Mutations in a minibinder against a Fructilactobacillus DUF1831 protein

The starting design was a 76-residue minibinder that laid two helices against a mostly helical face of its target, a DUF1831 domain-containing protein from Fructilactobacillus.

Target sequence: MAFVDQVHLDGDTATYRVNPAVKKYTLSDLNFKKTKLGNYELTQSLNPMNAKANVQLKLSISADLHQLKLAILTGSGLKTVDIFKGDQFAEEREQYQFLMQNLIIRQVLTKN

Starting design: HETYAQRRRRMRRLQRMYLRMAQALGGHPEGRRRLDALFRAVMRIHNKTSLSDAGFEALAAAFTAGFEEIYREAQQ

The binder's first helix ran from the target's loop residue Met49 along the target helix carrying Glu91, Gln95, Phe98, Asn102 and Ile105. Its second helix also reached target Asp29 and Arg106. All structures, and every verdict on whether binding rose, fell or held, came from computation rather than measurement.

The first mutant was p.Arg7Phe, at a first-helix arginine that rested on target Met49. Computed binding went down sharply, and no reliable binding mode emerged. Although aromatic rings often pair well with methionine, this site may have needed a flexible or positively charged side chain.

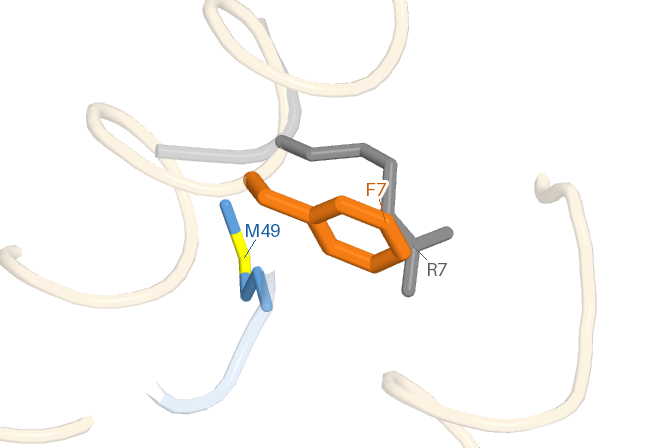
Mutation p.Arg7Phe overlaid on the starting pose near target Met49, with the old side chain gray, the new one orange and the target's residues blue. Each close-up shows one of several predicted models, with close polar atoms joined by dashes; a bond that most other predictions lack is treated as absent in the text.

In p.Gln15Gly, the original first-helix glutamine hydrogen-bonded to target Gln95 and leaned on Phe98. The mutant was far inferior by the score and could not be placed with confidence. Glycine offers no side chain for either contact and tends to loosen helices, so both effects probably contributed.

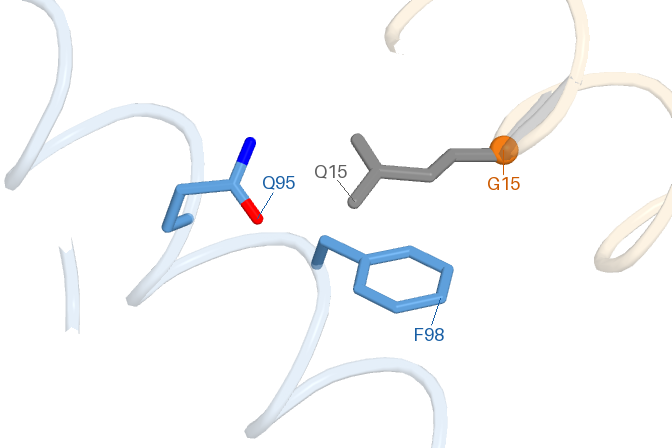
Mutation p.Gln15Gly overlaid on the starting pose, with target Gln95 and Phe98.

Next came p.Leu19Phe/p.Asn47Ser. Binder Leu19, in the first helix, sat among target Phe98, Asn102 and Ile105, while binder Asn47, in the second, only grazed Met49. Computed binding fell steeply, leaving the pose uncertain. A ring may have crowded the leucine's site, but the two mutations were not separated.

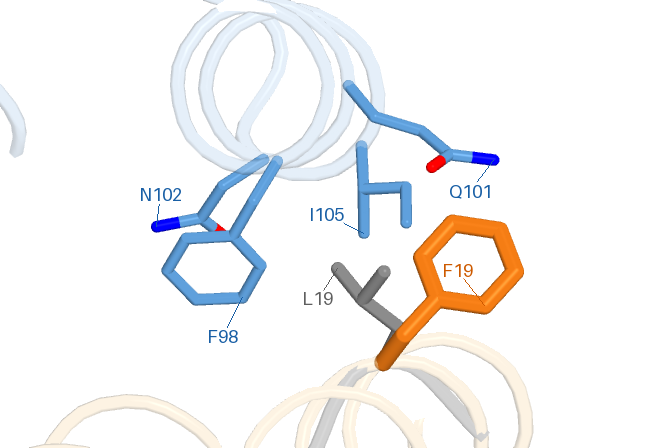
Mutation p.Leu19Phe overlaid on the starting pose, with target Phe98, Gln101, Asn102 and Ile105.

Mutant p.Leu19Ile changed only that leucine, with its contacts to target Phe98, Asn102 and Ile105. It was inferior to the start by the score and gave no dependable pose. Isoleucine is similarly hydrophobic but branches closer to the backbone, which suggested that shape mattered here.

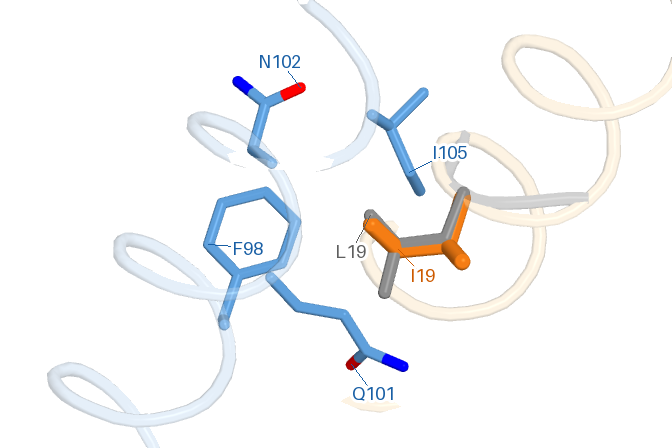
Mutation p.Leu19Ile overlaid on the starting pose, beside target Phe98, Gln101, Asn102 and Ile105.

Mutant p.Pro29Arg replaced a proline early in the second helix that just brushed target Tyr25. Computed binding went up, and this became the running best. The arginine lay against Tyr25 and formed a salt bridge with target Asp29. Its long stem and positive tip probably suited an aromatic ring with an acid nearby.

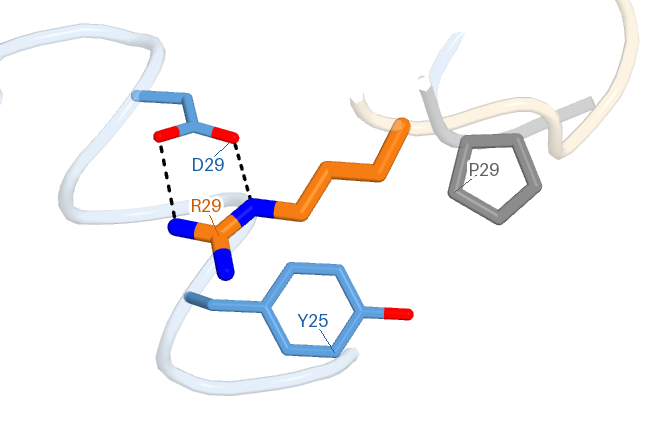
Mutation p.Pro29Arg with target Tyr25 and Asp29.

On that background, p.Gly27Glu altered a glycine in the loop between the two helices, which had no lasting target contact. The mutant was far superior by the score and was carried forward. The glutamate hydrogen-bonded to target Gln107, and binder Tyr4 gained packing against target Met49 and Glu91, plus a hydrogen bond to the latter. A polar anchor in the loop may have helped seat the whole first helix.

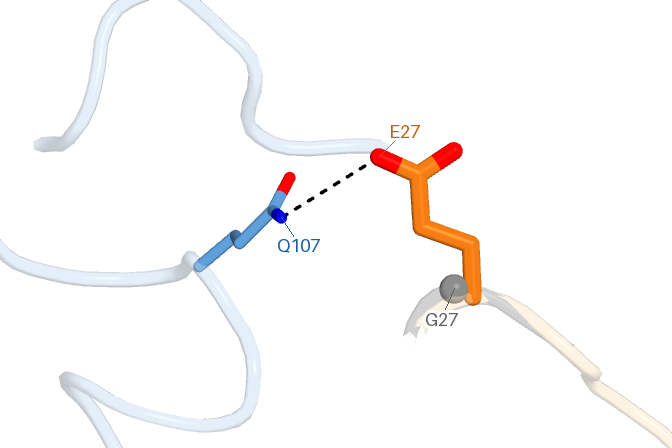
Mutation p.Gly27Glu with target Gln107.

Mutant p.Phe39Tyr added a hydroxyl to a second-helix ring that pressed against target Phe98. Computed binding went down. The tyrosine still met Phe98, so the contacts did not explain the loss; the cost of partly burying a hydroxyl was one possibility.

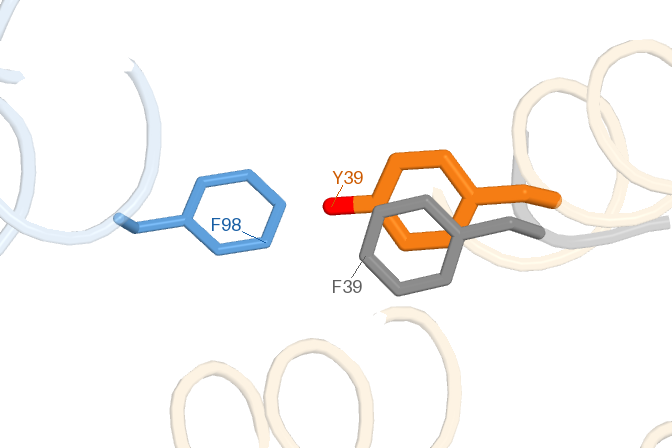
Mutation p.Phe39Tyr with target Phe98.

Both helices changed in p.Arg8Lys/p.Phe39Val. Binder Arg8 lay against target Met49 and Glu91 and formed salt bridges with Glu91 and Glu94, while binder Phe39 touched target Phe98. The pair was far inferior by the score, with no trustworthy pose. Lysine may have bridged the two acids less well, or valine may have fallen short of Phe98.

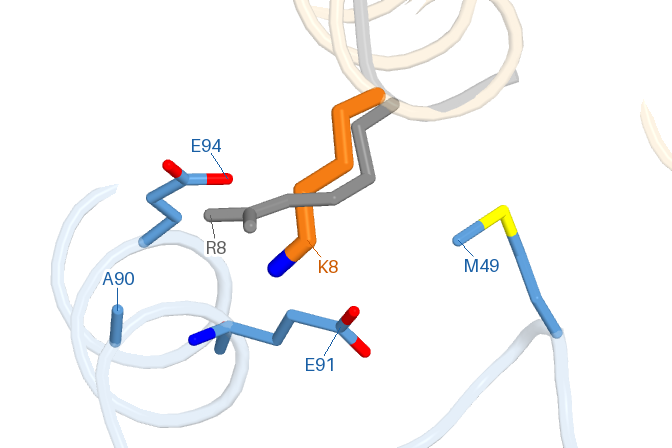
Mutation p.Arg8Lys overlaid on the earlier design's pose, with target Met49, Ala90, Glu91 and Glu94.

Mutant p.Arg8Ala/p.Glu27His replaced the same bridging arginine and the loop glutamate bonded to target Gln107. Computed binding dropped a long way. The histidine kept that bond and packed against Gln107, but the alanine scarcely reached Met49 or Glu91. Binder Tyr4 lost its hold on Glu91, although binder Arg12 gained contacts with Glu91 and Glu94. Losing the Arg8 salt bridges seemed the likelier cause, but neither mutation was tested alone.

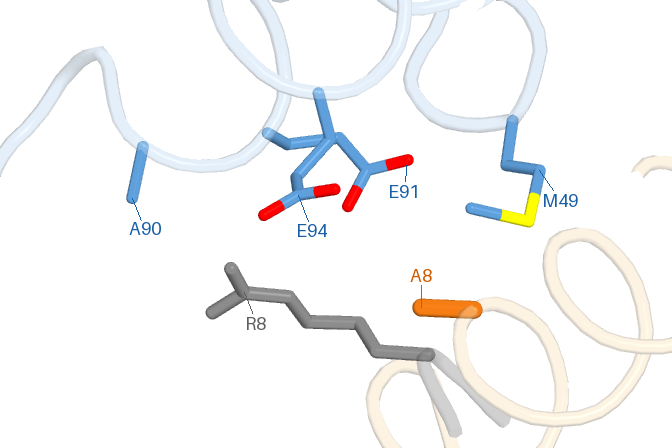
Mutation p.Arg8Ala with target Met49, Ala90, Glu91 and Glu94.

Mutant p.Leu19Gln returned to the leucine, which in the running best touched target Phe98, Gln101, Asn102 and Ile105. By the score it was greatly inferior. Glutamine kept only Phe98 and Ile105, while binder Gln23 and His46 picked up target Ile105 and Met49, respectively. Taken with the isoleucine result, this suggested a need for both leucine's shape and its nonpolar character.

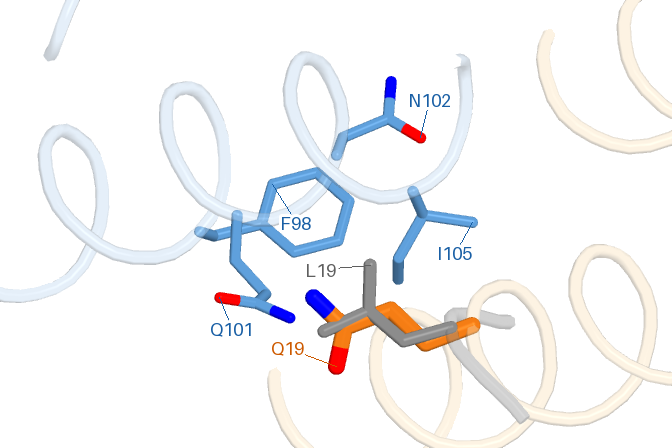
Mutation p.Leu19Gln with target Phe98, Gln101, Asn102 and Ile105.

Mutant p.Ala22Ile enlarged a first-helix alanine that was in faint contact with target Ile105. Computed binding was essentially unchanged, and the alanine stayed. The isoleucine packed against target Arg106. Gains elsewhere, including a hydrogen bond from binder Tyr18 to Arg106, may have been offset by losses such as binder Leu19's contact with Ile105 and binder Arg33's salt bridge to target Asp29.

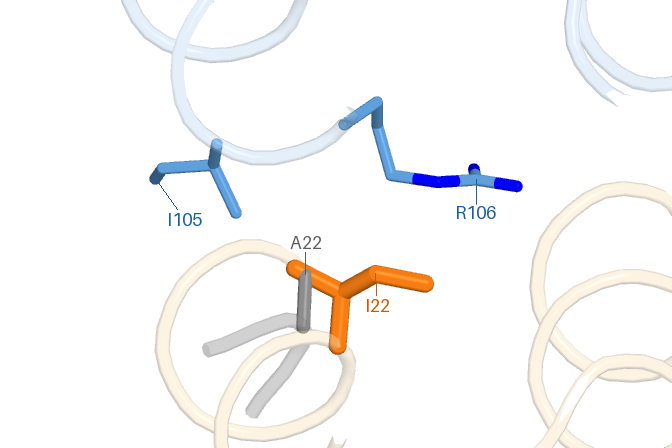
Mutation p.Ala22Ile with target Ile105 and Arg106.

In p.Arg7Lys/p.Arg32Leu, the first arginine rested on target Met49, and the other, in the second helix, lay against the likewise positive target Arg106. The mutant was superior by the score and became the running best. Lysine and leucine each preserved the packing, and binder Tyr18 gained a hydrogen bond to Arg106. Relief of charge repulsion was a plausible reason, though the share of each mutation remained unknown.

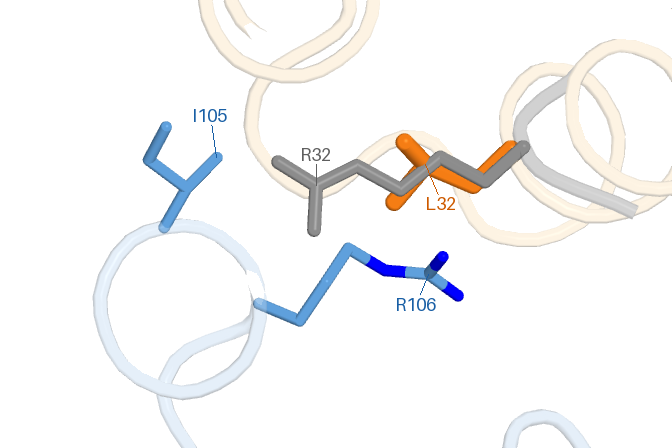
Mutation p.Arg32Leu with target Ile105 and Arg106.

Mutant p.Arg29Val exchanged the binder arginine that lay on target Tyr25 and paired with target Asp29. Computed binding went down. Valine still touched Tyr25 but made no salt bridge. Since proline had also lacked one, the charge pair was probably arginine's advantage.

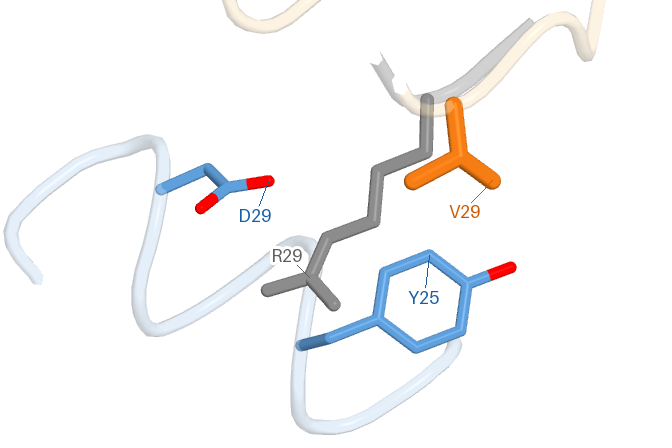
Mutation p.Arg29Val with target Tyr25 and Asp29.

Mutant p.Ala22Tyr revisited the alanine at the edge of target Ile105. It proved far inferior by the score. The tyrosine packed against Ile105 and Arg106 and hydrogen-bonded to the Ile105 backbone. Farther along the interface, contacts rearranged: binder Tyr4 traded its Met49 packing and Glu91 hydrogen bond for a bond to target Asn47, and binder Met11 left target Pro48. As isoleucine had been tolerated, the larger ring may have shifted the helix.

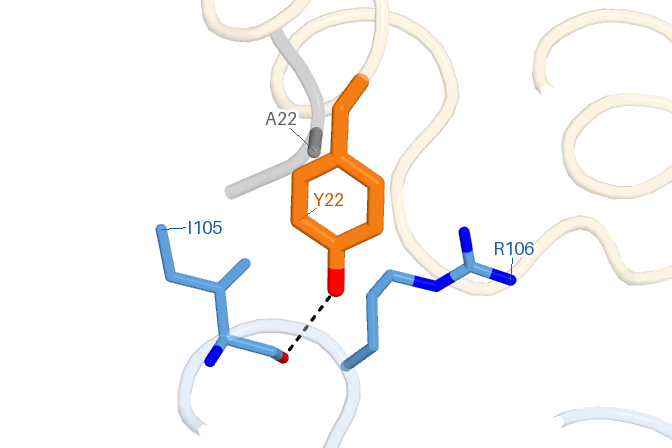
Mutation p.Ala22Tyr with target Ile105 and Arg106.

In p.Gln23Phe/p.Asp36Thr, the first-helix glutamine only skimmed target Ile105, while the second-helix aspartate formed a salt bridge with target Arg106. Computed binding declined. Phenylalanine remained marginal, and threonine hydrogen-bonded to Arg106. Binder Arg40 gained hydrogen bonds to target Asn31 and the Asp29 backbone, but binder Arg33 lost its salt bridge to Asp29. The lost charge pairs may have been responsible, although neither mutation was isolated.

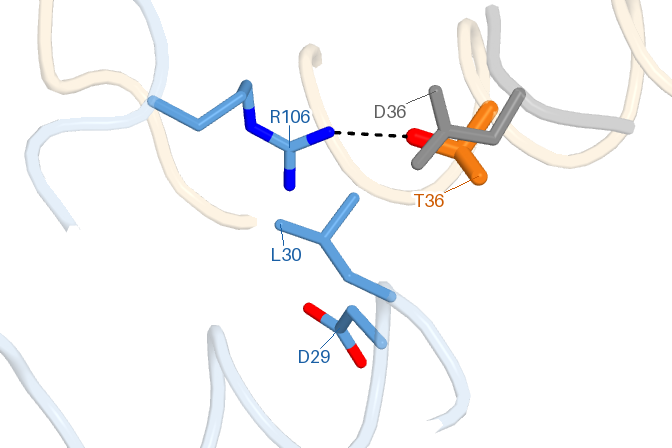
Mutation p.Asp36Thr with target Asp29, Leu30 and Arg106.

Mutant p.Arg33Tyr replaced a second-helix arginine that both packed against and formed a salt bridge with target Asp29. It was about level by the score and was not kept. Tyrosine retained only the packing, which perhaps sufficed because binder Arg29 could still pair with that acid.

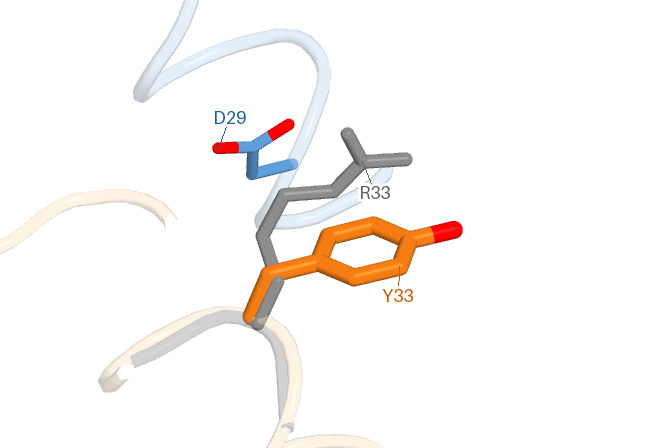
Mutation p.Arg33Tyr with target Asp29.

The best design overall was p.Arg7Lys/p.Gly27Glu/p.Pro29Arg/p.Arg32Leu. It was far superior to the start by the score, and its interface was predicted with confidence.

Final design: HETYAQKRRRMRRLQRMYLRMAQALGEHREGLRRLDALFRAVMRIHNKTSLSDAGFEALAAAFTAGFEEIYREAQQ

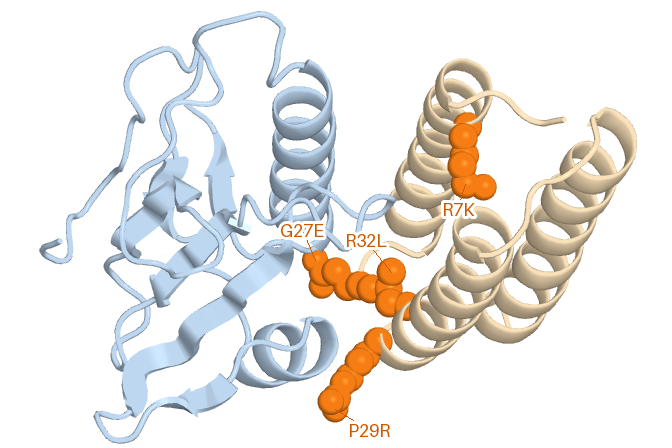
The final complex, with the target pale blue, the binder pale orange and side chains that differ from the start as orange spheres.

On the binder's first helix, the predictions favored Gln15 against target Gln95 and Phe98, and Leu19 in the patch around Phe98 and Ile105. The best design also set Tyr4, Lys7 and Met11 against target Met49, Arg8 against Glu91 and Glu94, and Tyr18 against Phe98, Asn102 and Arg106. In the loop and second helix, they favored a hydrogen-bonding Glu27 for target Gln107, a positive Arg29 for target Tyr25 and Asp29, and a nonpolar Phe39 ring for Phe98. Beside target Arg106 they leaned toward an uncharged Leu32 and an acidic Asp36, though these, like Arg8, were judged only through paired mutations. They disfavored aromatic rings at binder positions 7 and 22, glycine at 15, a polar or differently branched residue at 19, valine at 29 and an added hydroxyl at 39.